A binder to this site on an RNase H type-1 domain-containing protein from Acereae had to reconcile two kinds of chemistry: aromatic and aliphatic side chains that are best shielded from water, and nearby arginines that need water or a polar partner.

The target sequence was: MVNSPGFYRVVWHPPTGTNCIKVNVDGCSKGNPGPAGCGGVFRVDNGRYIGAFAANLGFKDSVFAELMGIIMAVELAHSRRWRNLWIESDSTMALKLLTTDSLHKVPAELVDRWLKCKSLVQEMDISCSHVYREGNVVADILANMGLCFPLPVWLECPPAPIHRDLVHDSLGLPRYRIIQSH

The starting design, a 92-residue minibinder, was: MKERVYRKDDRLLVLIYVRIDDDDDDDGEGTYRFVATLYRAVDDDDDDDSYLVETYDVEERFADDDDRPFREFIEDMRDRYDFPEDDVVPVR

Predicted complex (target, then binder):
């Protein structure tokens, strides 16, 4: 008999340290493949918002969208000279591709941009972590918002749809994932 | 922060009570946020968005040492979402 708790308590954790910026990224594809978007949110100490992005990716699968979330986060951080970056995603596959030399699951049309992204990472102090989707809610909202824009956007001020979840994360409030016992 | 978690069948009710103002509160009162979130079980499907059913979220001012508002909130939310006393599953 397995003594599973039947649920997980999930908390988003802010970055610590003076110059560490944390970006949560996500991608979505409606129907997979289908209308796809990606997004991400940059935060610093105590979860303070410093910017976000959202992008329409056209018709793509979820792997494409998740990788694009990482690519855009790295490109935007590098262009802003944010060299100490903590990348967090609910995609273990995307994080594995970022931390290894493998191109195995990288879509052919992204290979060149992915390799450029990896070279930018080498100019930076990058750390990575996985989080369950319940700790990645702000990024999920942004990825879905990307479907509503004709062009990629940088959001200097937090848009209304993420206000409650930004506060939730900054206060260290939990979310829960329930798993049915079988 | 105060937290209570109740589970009944495939649903989870999470109740949170937290002080949200930090400055100039030497009068023994604060602004408190009450959050109730109802969840349903998920099967670890990446495109399943049915795990969050509803969120109830209000802010009010109360004395810092007054437990009555949180106790009333617990009773109200458990009644609203049909989590009777005998189905309590304390988690934290």
């Amino acid at each position: 008999m397995v003594n599973s708790p039947g649920f997980y308590r999930v908390v988003w954790h802010p970055p610590t340290g003076t110059n560490c910026i944390k970006v949560n990224v996500d991608g979505c594809s409606k129907g997979n493949p289908g209308p796809a978007g990606c997004g991400g949110v940059f935060r610093v100490d105590n979860g303070r918002y410093i910017g976000a992005f959202a992008a329409n990716l056209g018709f793509k699968d979820s792997v494409f969208a998740e990788l694009m979330g990482i690519i855009m986060a790295v490109e935007l951080a590098h262009s802003r000279r944010w060299r100490n970056l903590w990348i967090e995603s609910d995609s273990t596959m995307a994080l594995k591709l970022l931390t290894t030399d493998s191109l195995h699951k990288v879509p052919a049309e992204l290979v060149d941009r992915w390799l450029k992204c990896k070279s930018l990472v080498q100019e930076m102090d990058i750390s990575c972590s996985h989080v369950y989707r319940e700790g990645n809610v702000v990024a999920d909202i942004l990825a879905n918002m990307g479907l509503c824009f004709p062009l990629p956007v940088w959001l200097e001020c937090p848009p209304a749809p993420i206000h409650r979840d930004l506060v939730h994360d900054s206060l260290g409030l939990p979310r829960y994932r329930i798993i049915q016992s079988h | 922060m105060k937290e209570r978690v109740y589970r009944k069948d495939d649903r989870l009710l999470v109740l949170i009570y937290v002080r949200i103002d930090d400055d100039d509160d030497d009068d023994g009162e604060g602004t408190y946020r009450f959050v109730a979130t109802l969840y349903r079980a998920v099967d670890d499907d990446d495109d399943d968005d049915s795990y969050l059913v509803e969120t109830y979220d209000v802010e009010e001012r109360f004395a810092d040492d007054d437990d009555r508002p949180f106790r009333e909130f617990i009773e109200d939310m458990r009644d609203r979402y049909d989590f009777p006393e005998d189905d309590v599953v304390p988690v934290r």

The binder initially gathered V5, L12, V14 and Y39 around target Y176, while its E3 hydrogen-bonded to that tyrosine and formed a salt bridge with target R9. All structures and binding outcomes here were computed for each variant, not measured. Each step altered the parent sequence, meaning the best design so far.

V91W/R92D, within the binding region, had a neutral predicted influence on binding. The tryptophan kept the valine's contact with target F7 and also reached Y176, while the aspartate removed a positive charge beside target R9 without pairing with it. Binder D57 stopped packing against target R164, possibly offsetting any gain.

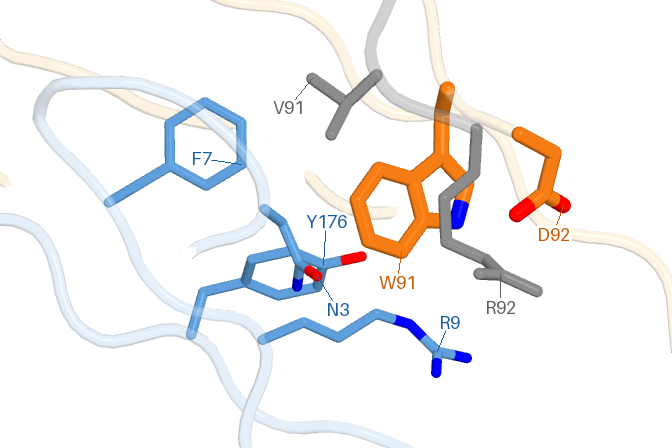
V91W/R92D is shown near target F7, R9 and Y176, with old side chains gray, new ones orange and target residues blue. These views use one predicted model apiece and draw its polar contacts as dashes; the text follows the consensus of the predictions, so the two can differ.

Modeling suggested that, upon A41Y/D49W/R92W, the binder lost much of its affinity. The original residues lay by target Q180, R133 and R9, respectively. Three bulky rings may have been hard to accommodate, but the variant could not be placed reliably.

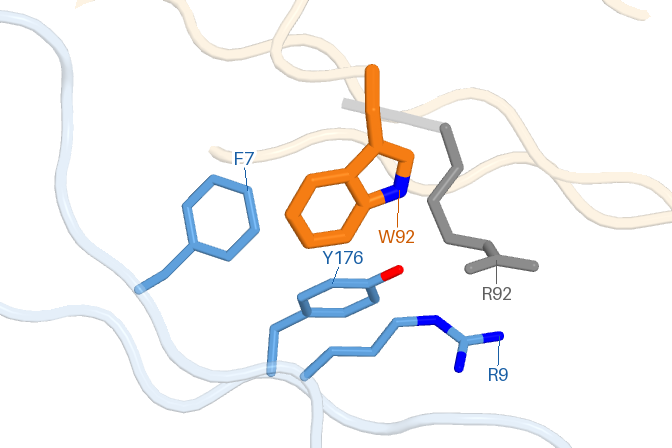
R92W is shown with target F7, R9 and Y176.

With V14L/I16V/V91E, the modeled binder appeared to bind far less tightly. In the parent sequence, these positions covered target Y176, L173/P174 and F7, respectively. No dependable pose emerged, though resizing two hydrophobic contacts and charging a third could have spoiled the fit.

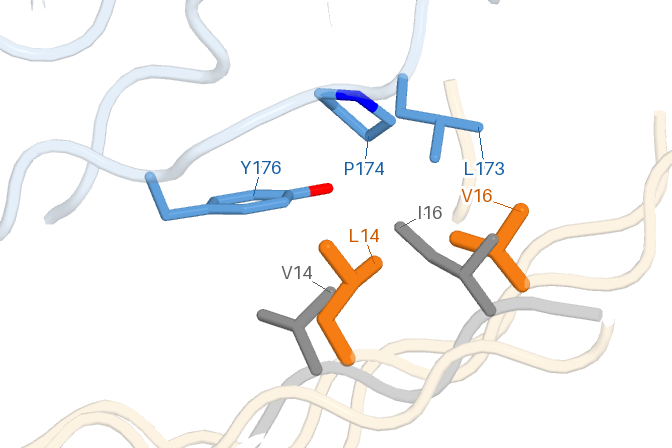
I16V and V14L are shown with target L173, P174 and Y176.

Once I16Y/G30R/R33K was made, the predicted interaction was severely undermined. Binder I16 had rested against target L173 and P174, binder R33 lay near target R164, and G30 had no stable partner. The new arrangement was too uncertain to assign a cause.

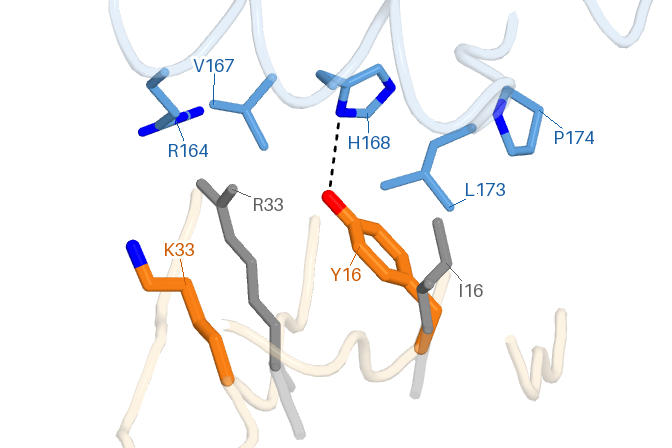
I16Y and R33K are shown with target R164, L173 and P174.

R7E/L12I/R40K was predicted to leave the binder less able to bind. E7 gained a hydrogen bond to target S4, and K40 lost a glancing contact with target I178. Position 12 exchanged target Y176 for F7, suggesting that isoleucine's branching suited the site less well, although that change was not isolated.

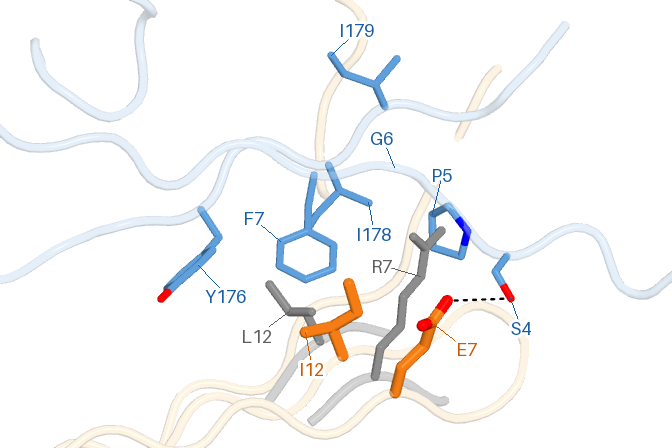
R7E and L12I are shown with target S4, F7, Y176 and I178.

I20V/A63D had little influence on computed binding. The shorter valine grazed target L171 as isoleucine had, and binder position 63 stayed out of contact.

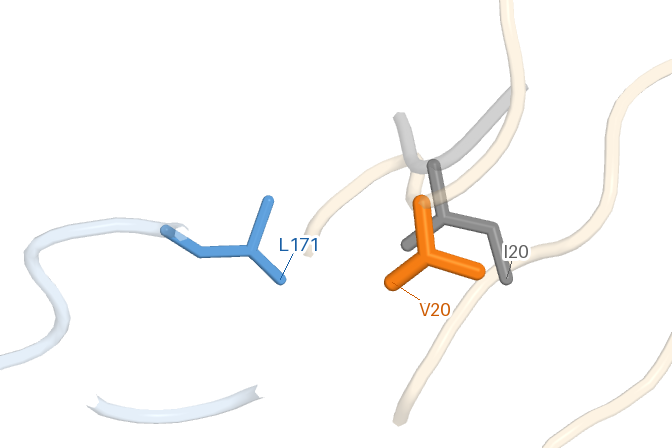
I20V is shown with target L171.

Modeling suggested that the binder retained its affinity upon R33E/D48S. The charge reversal removed a likely repulsion from target R164 but created no new pair, and binder D57 lost its salt bridge to that arginine, so the effects may have canceled. S48 gave up only a marginal contact with target R133.

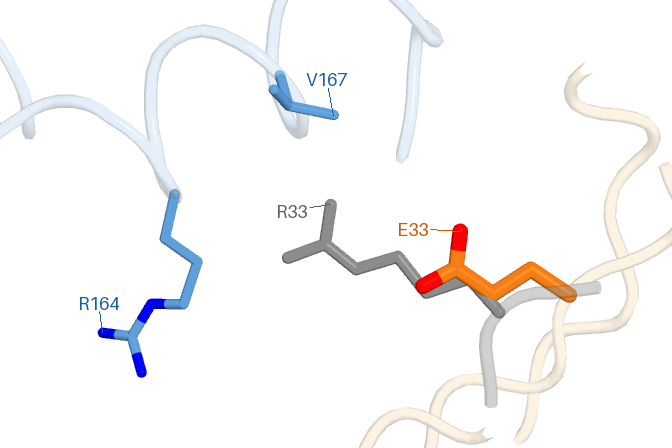
R33E is shown with target R164 and V167.

With A41I/R92F, the binder was expected to bind less tightly. A41 had sat against target Q180, and R92 against target R9. Bulky hydrophobic groups may have suited these polar neighbors poorly, but their contacts could not be established.

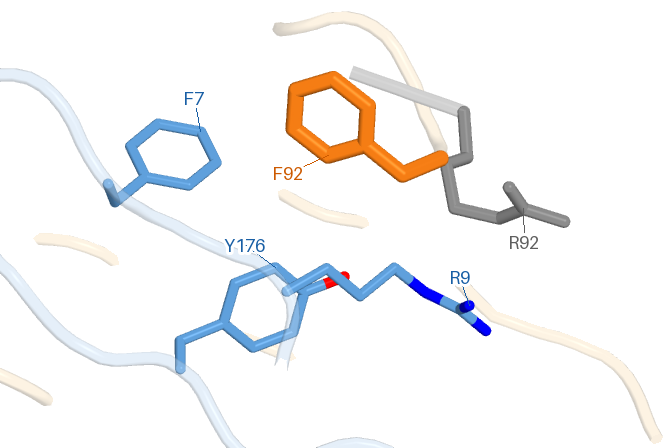
R92F is shown with target F7, R9 and Y176.

Once I16Y/Y81F was introduced, the modeled interaction was greatly weakened, leaving no trustworthy pose. Binder Y81, in the helix, had made no lasting target contact. Since both steps containing I16Y fared badly, tyrosine may have been too large beside target L173 and P174, though it was never tried alone.

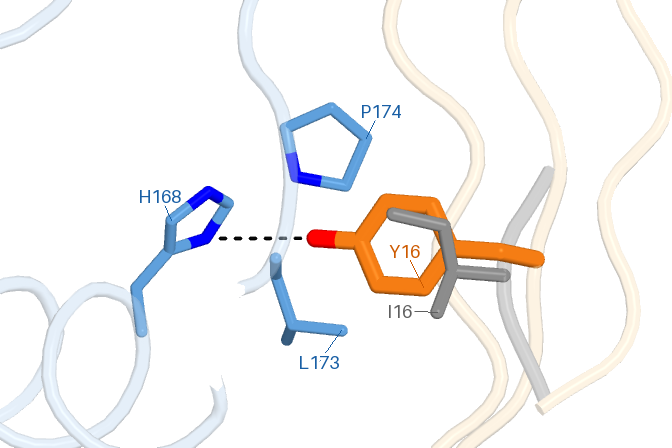
I16Y is shown with target H168, L173 and P174.

F73L/M77K, within the binder's helix, was predicted to favor binding and became the parent sequence. Neither position steadily touched the target before or after, but binder I20 now packed against target L171. Any effect was presumably indirect, perhaps through the way the helix supported the sheet.

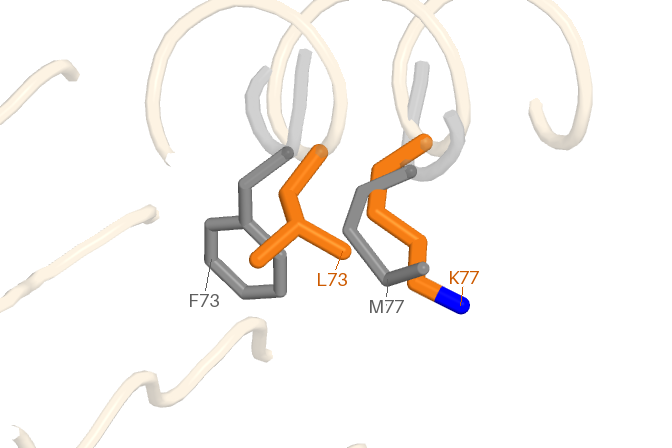
F73L/M77K is shown, with no target residue close enough to draw.

V14A/S50T/F62I left the binder better able to bind in the model and was carried forward. A14 still met target Y176, and binder position 62 remained outside the interface. Where serine had lacked a partner, T50 packed against target R177 and I178 and hydrogen-bonded to the I178 backbone, plausibly because threonine offers both a methyl and a hydroxyl. Binder R7 also gained hydrogen bonds to the backbone of target G6 and I179, and binder V5 reached target F7. The credit belonged to the three changes together.

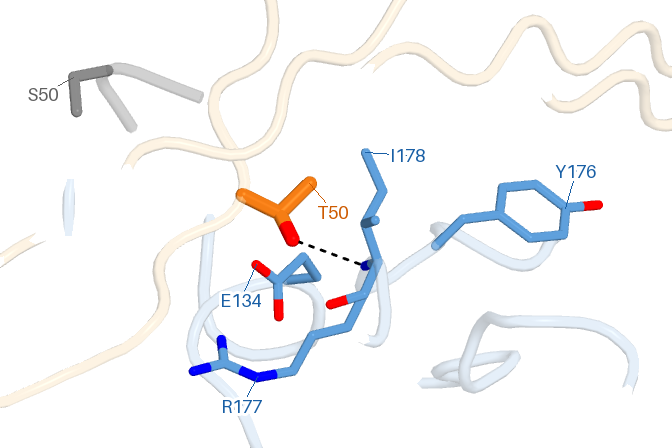
S50T is shown with target Y176, R177 and I178, the old binder laid onto the new pose.

Modeling indicated a large loss of affinity upon E3I/R7G/D10I. Binder D10 had only brushed target I178, but E3 had engaged target R9 and Y176, and R7 had held the target backbone. The new pose was uncertain, yet neither isoleucine nor glycine has a side chain capable of those polar bonds, a likely reason for the loss.

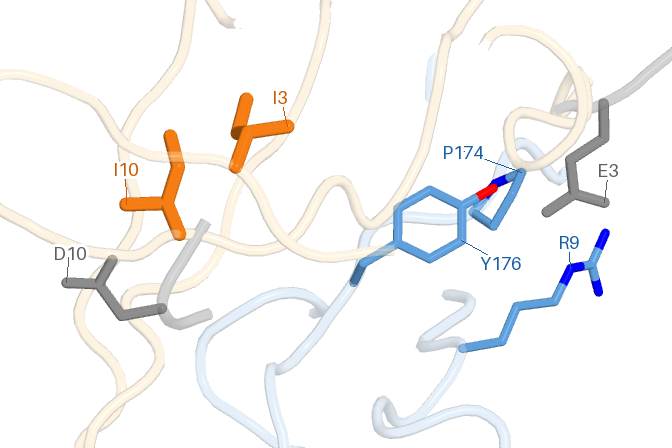
E3I and D10I are shown with target R9, P174 and Y176, the variant laid onto the earlier pose.

With D10S/L12A, the modeled binder appeared to bind less tightly. L12 had spanned target F7, Y176 and I178, whereas alanine reached only I178. Binder position 10 stayed peripheral, so lost hydrophobic coverage seemed the likelier cause, consistent with the earlier step containing L12I.

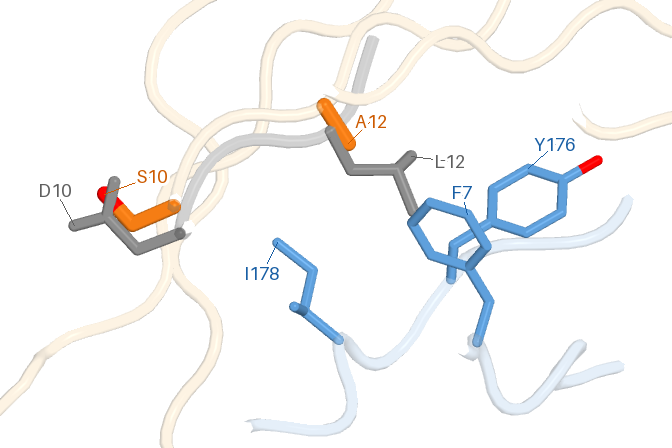
L12A and D10S are shown with target F7, Y176 and I178.

Once M1Y/V5E/D48Q was made, the computed interaction was sharply undermined. Position 1 traded target P174 for L173 and a hydrogen bond to R9, and E5 bonded to target R9 and Y176 but left F7. Q48 lost target R177 and Q180, while binder R7 lost both backbone hydrogen bonds. The new polar pairs apparently could not repay the disruption.

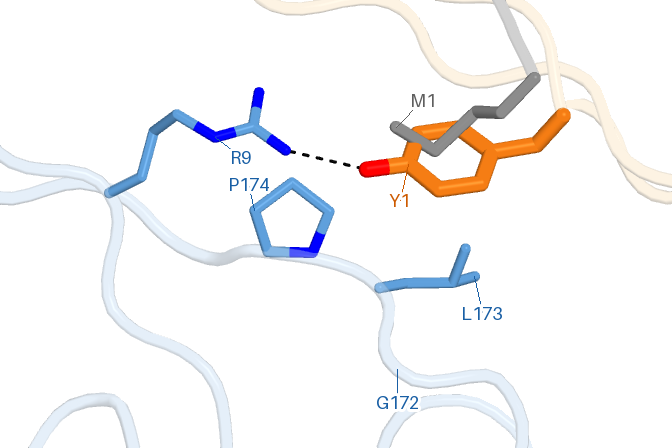
M1Y is shown with target R9, L173 and P174.

The I20V/E54D variant was predicted to be about as able to bind, and the parent sequence stood. Valine preserved the packing against target L171, again suggesting that isoleucine's extra carbon was dispensable. Neither acid at binder position 54 held a target contact.

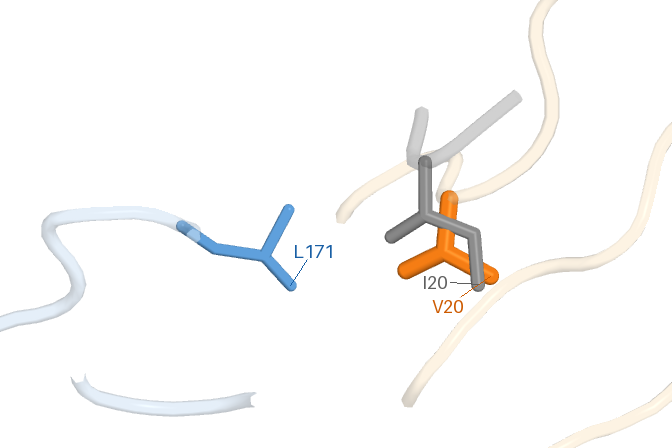
I20V is shown beside target L171.

M1Q/R40Y/T50I strongly disfavored binding in the prediction. Q1 lost methionine's contact with target P174, and Y40, like the arginine, only skimmed target I178. Lacking a hydroxyl, I50 lost the hydrogen bond to target I178, along with the packing there and at R177. Binder D48 also released target R177, so loosening along this strand probably contributed.

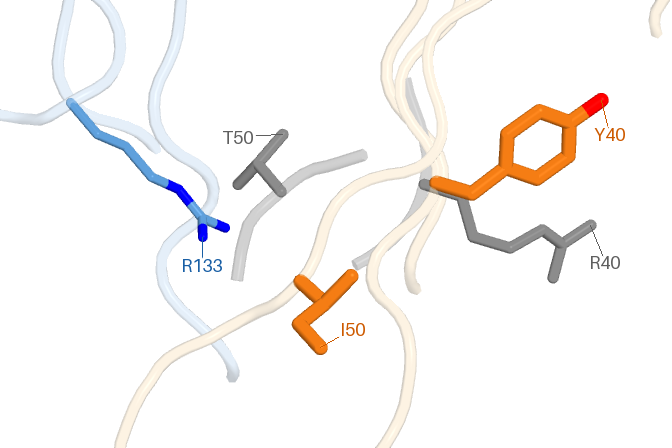
T50I and R40Y are shown with target R133, the old binder laid onto the new pose.

Modeling suggested that the binder lost affinity upon D43Q/D48S/R92D. S48 kept the backbone hydrogen bond to target R177 but no longer packed against Q180, which binder position 43 still only grazed. D92 removed the like-charge pairing with target R9 but hardly touched it. Taking two acids from a loop near target arginines may have reduced attraction.

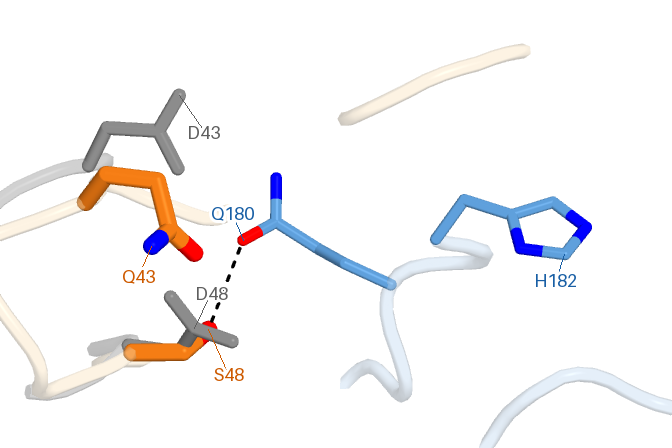
D48S and D43Q are shown with target Q180 and H182.

With T37Q/V42S, the binder was predicted to bind more tightly, and both changes were kept. Q37 came just within reach of target H168 and P174, and S42 added a faint contact with target H182 to that with Q180. These explained little directly. The gain may have arisen elsewhere, as binder D47 formed a backbone hydrogen bond to target Q180, and binder D49 and T55 packed against target R133 and R164, respectively.

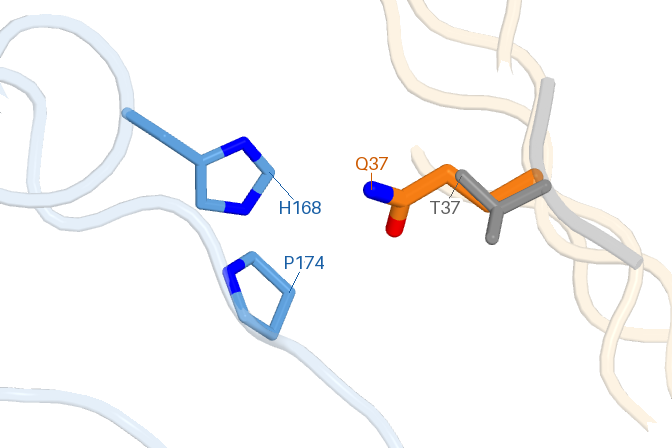
T37Q is shown with target H168 and P174.

The best design overall carried V14A/T37Q/V42S/S50T/F62I/F73L/M77K and was predicted to bind far better than the start, with a confidently modeled interface.

Its sequence was: MKERVYRKDDRLLALIYVRIDDDDDDDGEGTYRFVAQLYRASDDDDDDDTYLVETYDVEERIADDDDRPFRELIEDKRDRYDFPEDDVVPVR

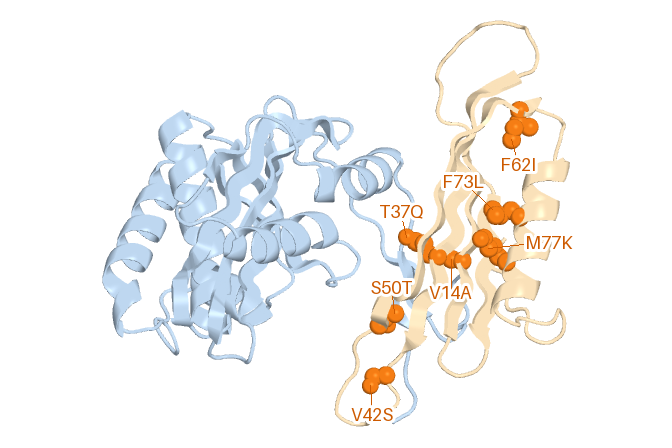
The final complex is shown with the target pale blue, the binder pale orange and side chains that differ from the start as orange spheres.

Overall, the predictions favored a closely fitted hydrophobic center, with binder V5, L12, a small residue at 14 and Y39 around target Y176, and L12 extending to target F7 and I178. Beside it, binder M1, I16, V18 and either isoleucine or valine at 20 covered target P174, L173 and L171. The favored polar contacts came from an acid at binder position 3 for target R9, arginine at 7 and threonine at 50 for the target backbone, and an acidic loop whose D49 paired with target R133 and R177.

The predictions disfavored variants with tyrosine at binder position 16, added bulk at 41, a shortened or rebranched residue at 12, charge at 5, or loss of the polar groups at 3, 7 and 50. Steps that removed like charges at 33 or 92 brought no predicted gain. Because every step combined changes, these preferences for individual positions remained inferences.